User: The target is a bacteriocin from Bacteroidia: MNILKKSIAPITDKAWEEITDRTKQIMGTYLTARKFVDIEGPTGLEQGGISTGRLIVPENQSDDGVNYGIREMLPFIEIRKPFELDLWELDNIERGAKDVDLTPLEEAVKEVAFFEEKVIYEGFEPIKIKGMKQAAENPSVEIPKSTNAFLKELGKQIMQLCQNGVEGPYSLVISAAEWLELVKLSEGYPIQKQLTEILGGQLIINQSNKLSFLVSERGGDYELVQGQDITLGYDTHDTQNVKLYLTASFTFRVLSPEAVVVFESKRSD
The starting nanobody, numbered sequentially, is: QLQLVESGGGLVQAGGSMRLSCAASRNAEFKTMGWHRQAPGKQRELVAKIRRGYIRYADSVKGRFTISRDNTKNTVYLQMNSLKVEDTAVYYCAALDRETLLWVWGQGTQVTVSS

Structure prediction before any mutation:
Amino acid sequence: MNILKKSIAPITDKAWEEITDRTKQIMGTYLTARKFVDIEGPTGLEQGGISTGRLIVPENQSDDGVNYGIREMLPFIEIRKPFELDLWELDNIERGAKDVDLTPLEEAVKEVAFFEEKVIYEGFEPIKIKGMKQAAENPSVEIPKSTNAFLKELGKQIMQLCQNGVEGPYSLVISAAEWLELVKLSEGYPIQKQLTEILGGQLIINQSNKLSFLVSERGGDYELVQGQDITLGYDTHDTQNVKLYLTASFTFRVLSPEAVVVFESKRSD
Amino acid sequence: QLQLVESGGGLVQAGGSMRLSCAASRNAEFKTMGWHRQAPGKQRELVAKIRRGYIRYADSVKGRFTISRDNTKNTVYLQMNSLKVEDTAVYYCAALDRETLLWVWGQGTQVTVSS
């Protein structure tokens, strides 16, 4: 029995399979950053953070006293999202039901996926993680109001990345709102094909926030470090419900600020 | 269910060589594939990983181990040369599923290096 305690839950093997499959499906729907970042680990529960390898030496230390530096560390975020499932409803899986209500699971999984996405794209203030937006060294780029202007601007930004030593293939992370507007402006033309030809990599629709980025898939630029990958654990049950939770531990860093281009919308929302 | 299956483990004398392989039980697409190991009483650690043209090794195995990938078979290999007693561990294959974006793990294969 491990810390997740799944083996003692009052959940059949077939029900666990359904829960696991639905979790995987929802993760694949909402996670986007994992499509382009490097992923280190998972290393397990004992790792509480990473060393960056840098020493921060405060200024104005005594010439003749004990001098010191502070090892730079990035702590892991450890999360837990509890939810409950109805035991009679879960048992309907054994009865052959195809429409079992897993809504609490689906909502919990979406929340966990968006939490990870927010840390990566926007950072996490309590432990001072810089996200892709804060770390970007390139000037932000306004999203042009026409499809042709957008394609030209994208090509320009790719050339600038290449000139600065950031090779491809490249990927565009575009917010769902901006993607919808771009499709509307193209009036049915195959804009997706044009984009992927210019990028060499992926077009990634970001549903978690309103941010858009040009990134490189060359590797070594953005790093998600995992202790525990997103997984399920068992908490407790009564005669009606089983209480489960989603858990993960991770941190994030941008190693190459020059490899991030942020696209901003002129639109207010 | 999708499973990763390791093969090639066993007993070897120090200084010897061994090749591990890992393949999916059915067709699947993976972004990153790699090898981890766990010695008795220690945490699981990365040995090597490969994504497209990006390869990373743990410092303890650089120059001795080589990871490679057959993209047509979605199979990853670990060639281990100049083996040391401290390389004794259970070696796990791991791969990031391109569809679910979650890790898939193998059951592990024992590698034992005798002096």
């Amino acid at each position: 029995m491990n810390i997740l305690k799944k083996s003692i839950a009052p959940i059949t093997d077939k029900a666990w399979e359904e829960i696991t499959d639905r979790t995987k499906q929802i993760m694949g729907t909402y996670l986007t950053a994992r499509k382009f970042v490097d992923i280190e680990g998972p290393t397990g529960l004992e790792q509480g953070g990473i060393s960056t390898g840098r020493l921060i030496v405060p200024e104005n230390q005594s010439d003749d006293g004990v001098n010191y530096g502070i090892r730079e560390m990035l702590p892991f975020i450890e999360i837990r999202k509890p939810f409950e499932l109805d035991l009679w409803e879960l048992d309907n899986i054994e009865r052959g039901a195809k429409d079992v209500d897993l809504t609490p699971l689906e909502e919990a999984v979406k929340e966990v996926a968006f939490f990870e996405e927010k840390v990566i794209y926007e950072g996490f203030e309590p432990i001072k993680i810089k996200g892709m937006k804060q770390a970007a060294e390139n000037p932000s780029v306004e999203i042009p109001k026409s499809t042709n202007a957008f394609l030209k601007e994208l090509g320009k930004q790719i050339m600038q990345l290449c000139q600065n030593g950031v090779e491809g293939p490249y990927s565009l992370v575009i917010s769902a709102a901006e993607w919808l507007e771009l499709v509307k402006l193209s009036e049915g033309y195959p804009i997706q094909k044009q984009l992927t030809e210019i990028l060499g990599g992926q077009l990634i629709i970001n549903q978690s926030n309103k941010l858009s980025f040009l990134v490189s898939e060359r590797g070594g630029d953005y790093e998600l470090v995992q202790g525990q990958d997103i997984t399920l654990g068992y908490d407790t049950h009564d005669t009606q419900n089983v209480k489960l939770y989603l858990t993960a531990s991770f941190t994030f860093r941008v190693l190459s600020p020059e490899a991030v281009v942020v696209f901003e919308s002129k639109r207010s929302d | 269910q999708l499973q990763l299956v390791e093969s090639g483990g066993g007993l070897v004398q120090a200084g010897g060589s061994m090749r591990l392989s890992c393949a999916a039980s059915r067709n699947a697409e993976f972004k990153t594939m790699g090898w981890h190991r766990q010695a008795p009483g220690k945490q699981r650690e990365l040995v090597a990983k490969i994504r497209r043209g990006y390869i990373r090794y743990a410092d303890s195995v650089k120059g001795r181990f080589t990871i490679s990938r057959d993209n047509t078979k979605n199979t990853v290999y670990l060639q281990m040369n100049s083996l040391k007693v401290e390389d004794t561990a259970v070696y796990y294959c791991a791969a990031l599923d391109r569809e679910t974006l979650l890790w898939v793990w193998g059951q592990g294969t024992q590698v034992t290096v005798s002096s």

Expert: All structures and outcomes here are predicted rather than measured, and real binding may differ.

User: Round one is K31W+R51K+R56N. In the binder's CDR1, K31 hydrogen-bonds to the backbone of target R34 and K35. In CDR2, R51 pairs with target D38 and bonds to the E217 backbone, while R56 pairs with target E40 and E223. Is the variant likely to gain or lose affinity?

Expert: It is likely to lose a great deal, so the start remains the working design. No reliable bound arrangement emerges. Removing positive charges near acidic side chains and backbone carbonyls may be responsible, but the three changes can't be separated.

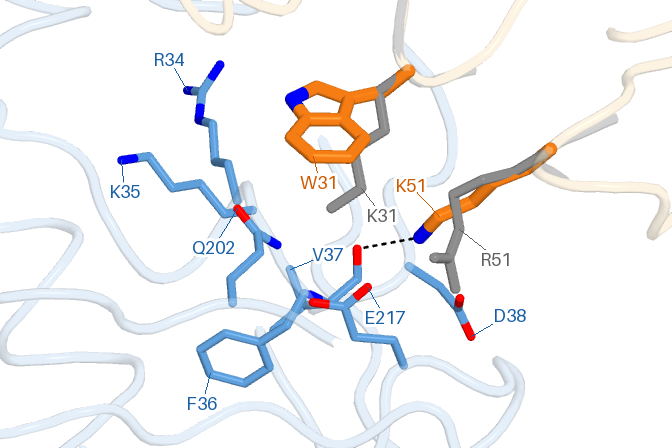
R51K and K31W near target R34, K35, D38 and E217, with old side chains gray, new ones orange and target residues blue. Here and below, any dashes link polar atoms that lie close in one sampled model; the text counts only contacts that most of the models share.

User: In CDR3, T100 rests against target K24. Would T100S loosen the binder's grip?

Expert: No, its grip is predicted to tighten, and this becomes the working design. S100 still meets K24 and adds a backbone-to-backbone hydrogen bond with target G28, although binder R52 loses its salt bridge to target E217. Shedding threonine's methyl group may let the loop settle closer to the target helix.

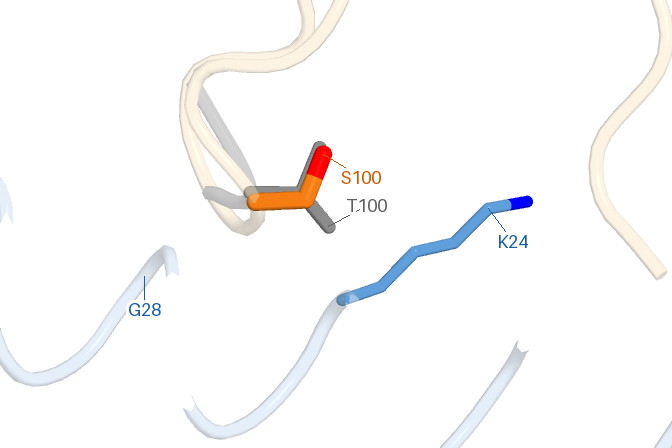
T100S beside target K24 and G28.

User: K31 now bonds to the backbone of target R34, K35 and V37, R56 pairs with target E40, and R98 in CDR3 has no lasting contact. Does K31R+R56K+R98K compromise recognition?

Expert: No, predicted recognition improves, and all three changes carry forward. R31 keeps those bonds and also engages target F36 through packing and a backbone hydrogen bond. K56 preserves the salt bridge, and K98 remains unengaged. Arginine's broad guanidinium group plausibly suits this run of carbonyls, though the round doesn't isolate it.

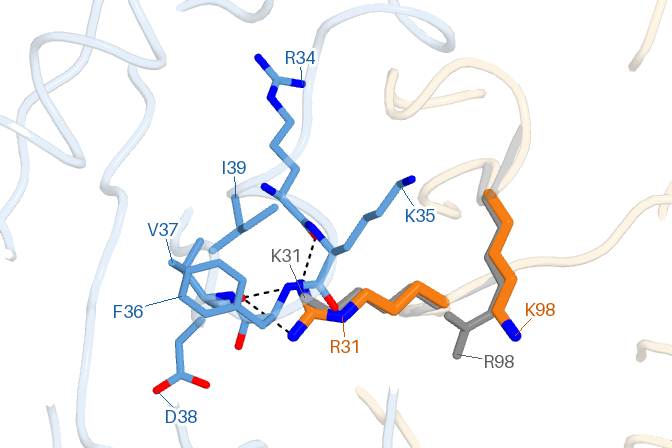
K31R and R98K, with the target stretch from R34 to I39.

User: Next is R31D+K56Y+W103Y. R31 and K56 hold the contacts just described. W103 in CDR3 lies against target I39, P42 and D229, bonding to Q226 and, through its own backbone, to D229. Which way does binding move?

Expert: Sharply downward in the prediction, so the working design stands. D31 only grazes target K35, Y56 trades the salt bridge for contact with target G219, and Y103 retains only I39. The binder shifts, gaining some CDR2 contacts while its framework Q43 lets go of target E46. Aspartate can't donate hydrogen bonds to carbonyls, and tyrosine covers less surface than tryptophan, so several losses probably add up.

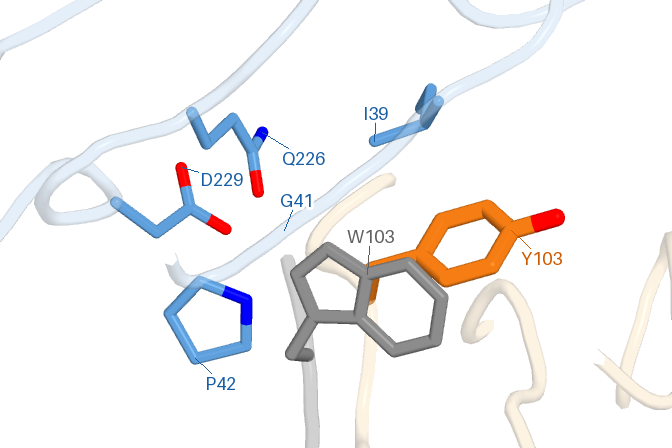
W103Y among target I39, G41, P42, Q226 and D229.

User: G53 in CDR2 just brushes target R218. Would you keep G53R or drop it?

Expert: Drop it; predicted binding suffers. R53 finds no stable partner, although binder Q1 gains a hydrogen bond to target E17. The contacts don't explain the decline. The loop may need glycine's flexibility.

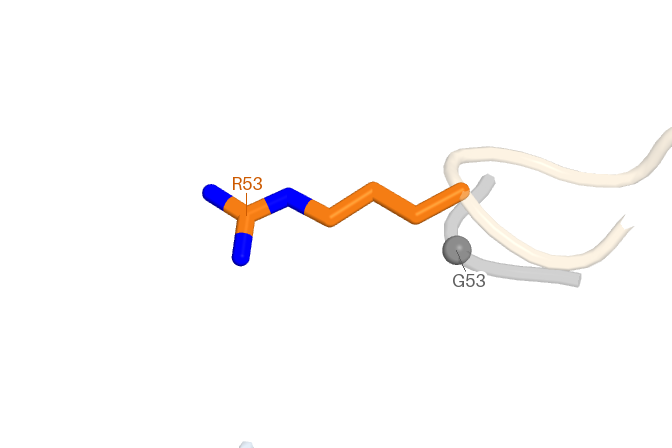
G53R, with no target residue near enough to be drawn.

User: L101 in CDR3 nestles against target L31, R34 and K35, and its backbone bonds to R34. Is L101G likely to gain or lose affinity?

Expert: It is likely to lose heavily, so leucine stays. The variant can't be placed on the target with confidence. Glycine removes the side chain that covers L31 and the nonpolar stems of R34 and K35, and may also slacken the loop.

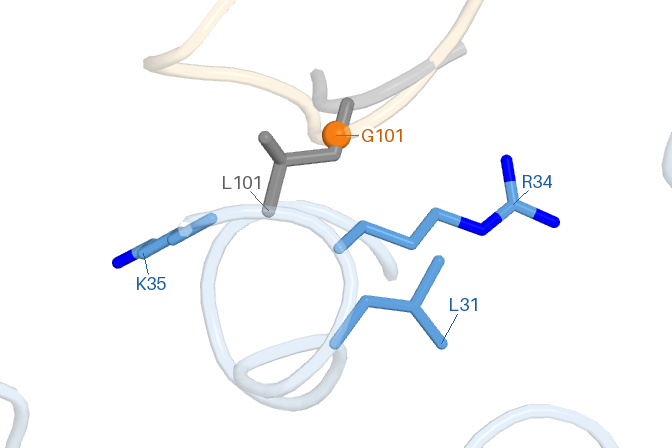
L101G beside target L31, R34 and K35.

User: Now R31Y+Y54H+D97S. R31 bonds along the target backbone from R34 to V37, Y54 in CDR2 skims target G219, and D97 in CDR3 has no consistent contact. Would this variant lose grip?

Expert: No, its grip is expected to tighten, and it becomes the working design. Y31 gives up the backbone bonds, lying against target K35 and Q202 and hydrogen-bonding to Q202. Neither H54 nor S97 holds a contact. Binder R51 swaps its salt bridge with target D38 for a bond to the K35 backbone. Tyrosine's ring and hydroxyl may suit this patch, but the other changes could contribute through loop shape.

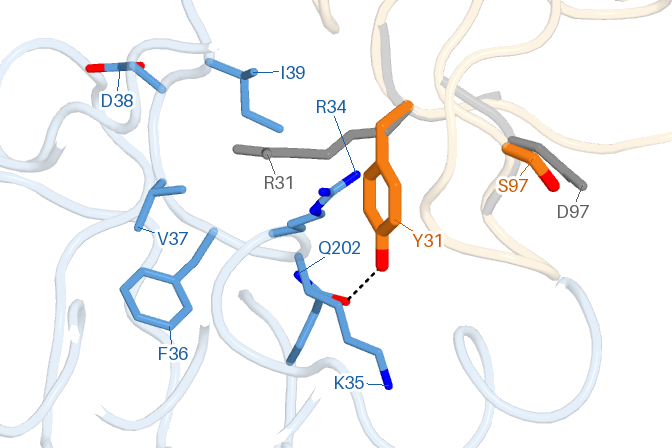
R31Y and D97S, with target R34 through I39 and Q202.

User: In this working design, R52 in CDR2 again forms a salt bridge with target E217. Does R52I compromise recognition?

Expert: No, predicted recognition is about the same, and the working design keeps R52. I52 makes no persistent contact, which suggests the bridge adds little, as is common for charge pairs exposed to water.

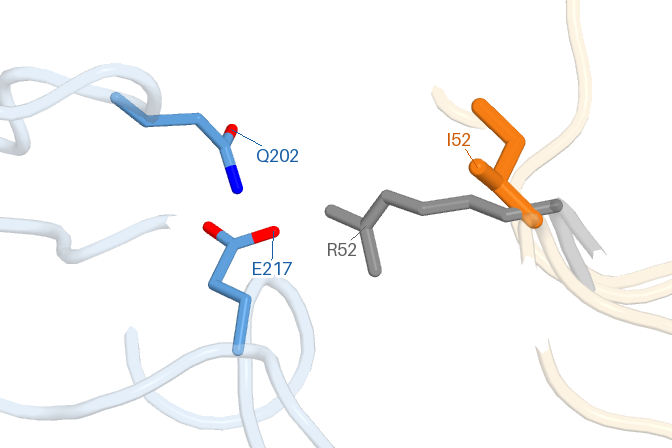
R52I near target Q202 and E217.

User: Consider R52K+L101I+L102V. R52 pairs with target E217, L101 covers target L31, R34 and K35, and its CDR3 neighbor L102 touches target K24, M27 and I230. In which direction does binding go?

Expert: Modelled binding falls steeply, with no dependable placement on the target, and none of the changes is kept. Since position 52 tolerates isoleucine, the leucine replacements are the likelier cause. Isoleucine and valine branch close to the backbone, so they may fit poorly despite being hydrophobic.

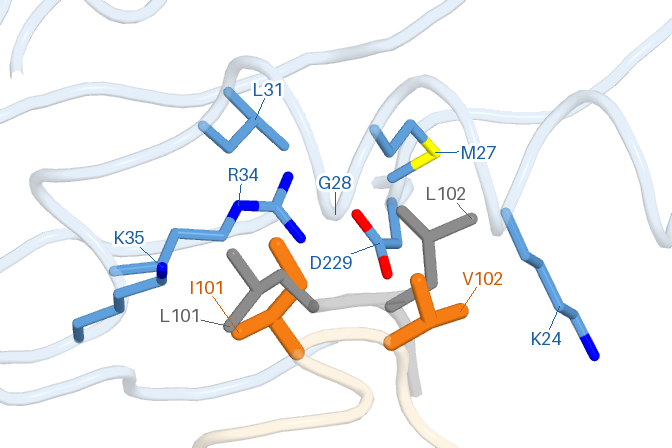
L101I and L102V among target K24, M27, L31, R34 and K35.

User: K49 in CDR2 pairs with target E40 and bonds to the I39 backbone. R52 pairs with target E217, and E99 in CDR3 lightly touches target K24 and G28. Would you keep K49E+R52E+E99R or drop it?

Expert: Drop it; binding is predicted to suffer badly, and no convincing complex forms. All three charges are reversed. E49 would face target E40, E52 target E217, and R99 would sit near target lysines, so repulsion is a reasonable explanation, with each change's share unknown.

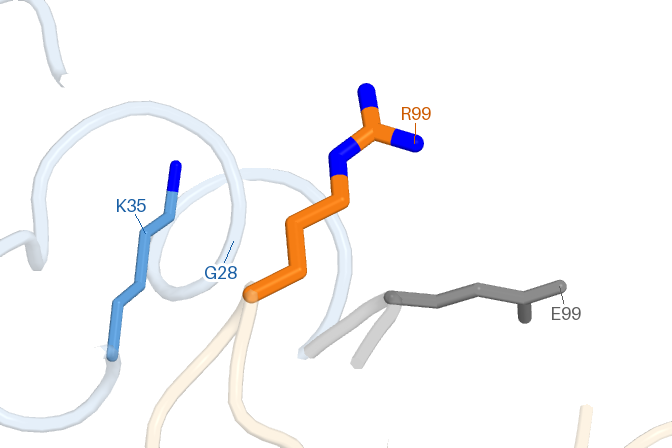
E99R near target G28 and K35, with the variant laid onto the earlier design's pose.

User: L101 meets target L31, R34 and K35, with that backbone bond to R34. Is L101P likely to gain or lose affinity?

Expert: A large loss is likely, and the working design is unchanged. The prediction settles on no trustworthy binding position. Proline's ring restricts the backbone and lacks leucine's reach, so it probably disturbs both the loop and its packing.

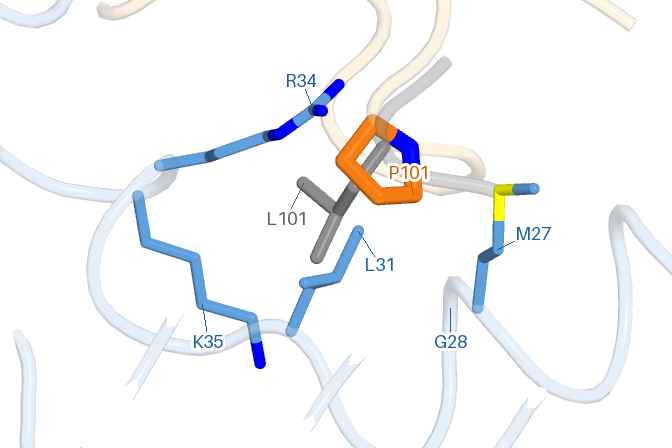
L101P beside target M27, G28, L31, R34 and K35.

User: What about R52Q+L101I+W103Y? R52 pairs with target E217, L101 sits on target L31, R34 and K35, and W103 spans target I39, P42, Q226 and D229. Would the binder lose grip?

Expert: Yes, its predicted grip loosens greatly, so these changes are set aside. The complex is too uncertain to read contacts from. L101I and W103Y each appear in an earlier unfavorable combination, pointing to a poorer CDR3 fit without isolating either.

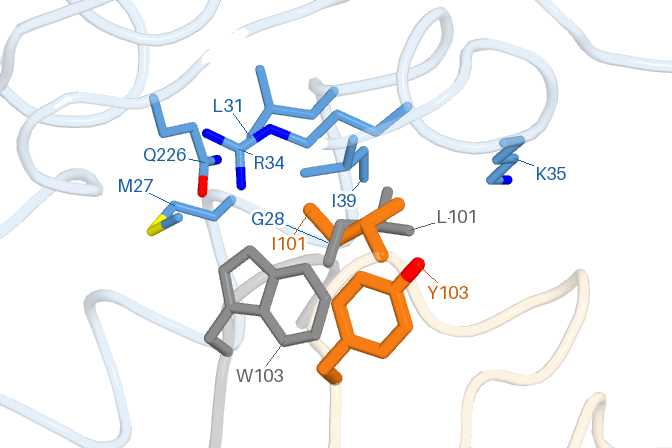
L101I and W103Y with target L31, R34, K35, I39 and Q226.

User: Y31 engages target K35 and Q202, while L101 and W103 hold those same contacts. Does Y31R+L101W+W103H compromise recognition?

Expert: Yes, predicted recognition is severely compromised, and the working design stays. R31 recovers backbone bonds, and binder R51 returns from target K35 to D38. W101 keeps leucine's contacts and adds target G28. H103 touches target P42 and bonds to D229, but loses I39 and Q226. The smaller ring at 103 may cost more than the extra contacts repay, though bulk at 101 or losing Y31 could also matter.

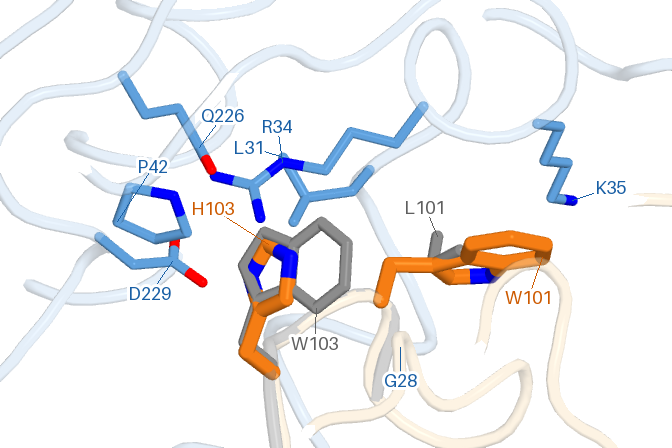
L101W and W103H among target G28, L31, R34, K35, P42, Q226 and D229.

User: L102 lies against target K24, M27 and I230. Which direction does binding take with L102Y?

Expert: Downward: computed binding deteriorates greatly, so L102 remains. Y102 still touches K24 and M27, reaches target D229 and bonds to the I230 backbone. However, binder W103 loses both its packing and its backbone bond with D229, and binder Q43 no longer rests on target E46. The larger ring seems to gain contacts at its neighbor's expense.

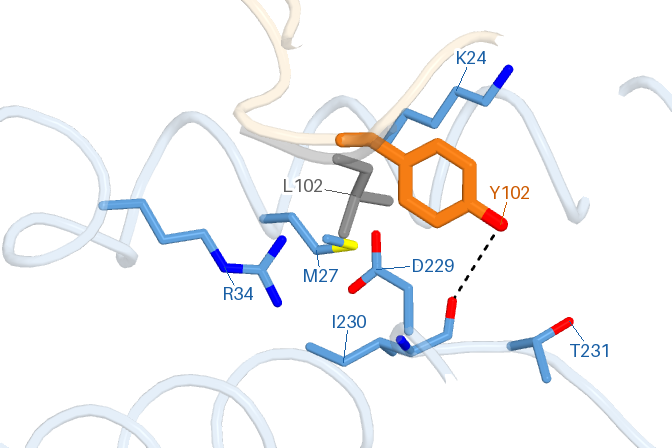
L102Y near target K24, M27, D229 and I230.

User: S100 touches target K24 and bonds to G28, L101 covers target L31, R34 and K35, and L102 meets target K24, M27 and I230. Would you keep S100D+L101R+L102W or drop it?

Expert: Drop it; expected binding suffers greatly, and no credible bound position appears. Arginine would bring positive charge beside target R34 and K35, tryptophan may crowd position 102, and aspartate may be costly to bury. Any of these could contribute.

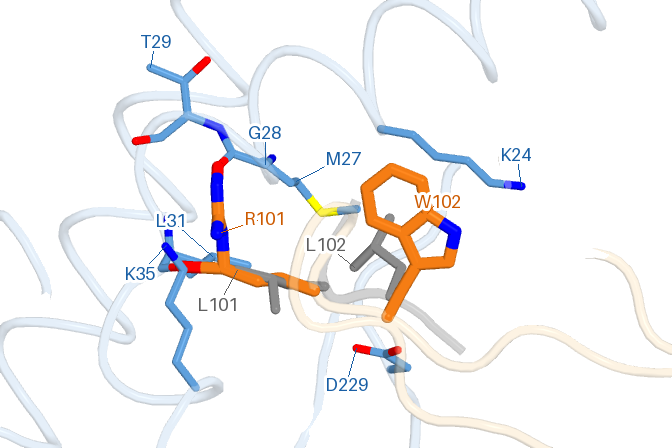
L101R and L102W with target K24, M27, L31, K35 and D229.

User: Which design ranks best overall?

Expert: The working design from round seven, which carries K31Y+Y54H+R56K+D97S+R98K+T100S relative to the start. It is predicted to bind far better than the start, with a confidently modelled interface.

Its sequence is: QLQLVESGGGLVQAGGSMRLSCAASRNAEFYTMGWHRQAPGKQRELVAKIRRGHIKYADSVKGRFTISRDNTKNTVYLQMNSLKVEDTAVYYCAALSKESLLWVWGQGTQVTVSS

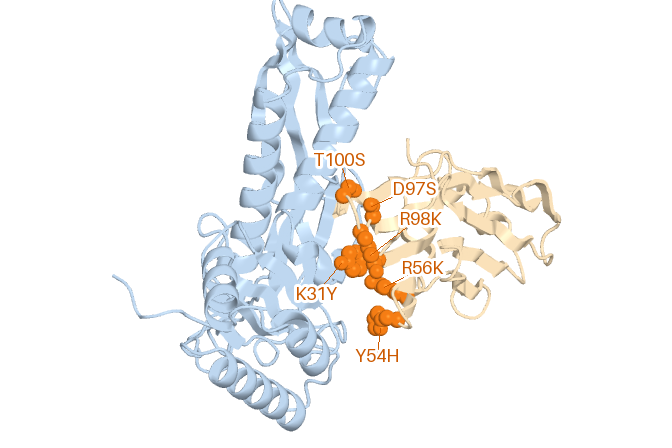
The whole final complex, with the target pale blue, the binder pale orange and side chains that differ from the start as orange spheres.

User: What does this target want from a binder?

Expert: The predictions favor a closely fitted CDR3: a small serine at 100 beside target K24 and G28, leucine at 101 against target L31, R34 and K35, and leucine at 102 against target K24, M27 and I230. Tryptophan appears best at 103, covering target I39, P42 and D229 while bonding to Q226, although that evidence comes only from combined changes.

Around this core, the favored designs have a large hydrogen-bond donor at 31, either arginine or, in the best one, tyrosine. They also keep positive side chains at 49 and 56 facing target E40. The salt bridge from position 52 looks dispensable.

The predictions argue against glycine or proline at 101, tyrosine at 102 and arginine at 53. Less directly, they disfavor other replacements for the two leucines, smaller rings at 103, and acidic residues at 31 or 49. In the CDR3 core, they appear to favor matching shape over hydrophobicity or bulk alone.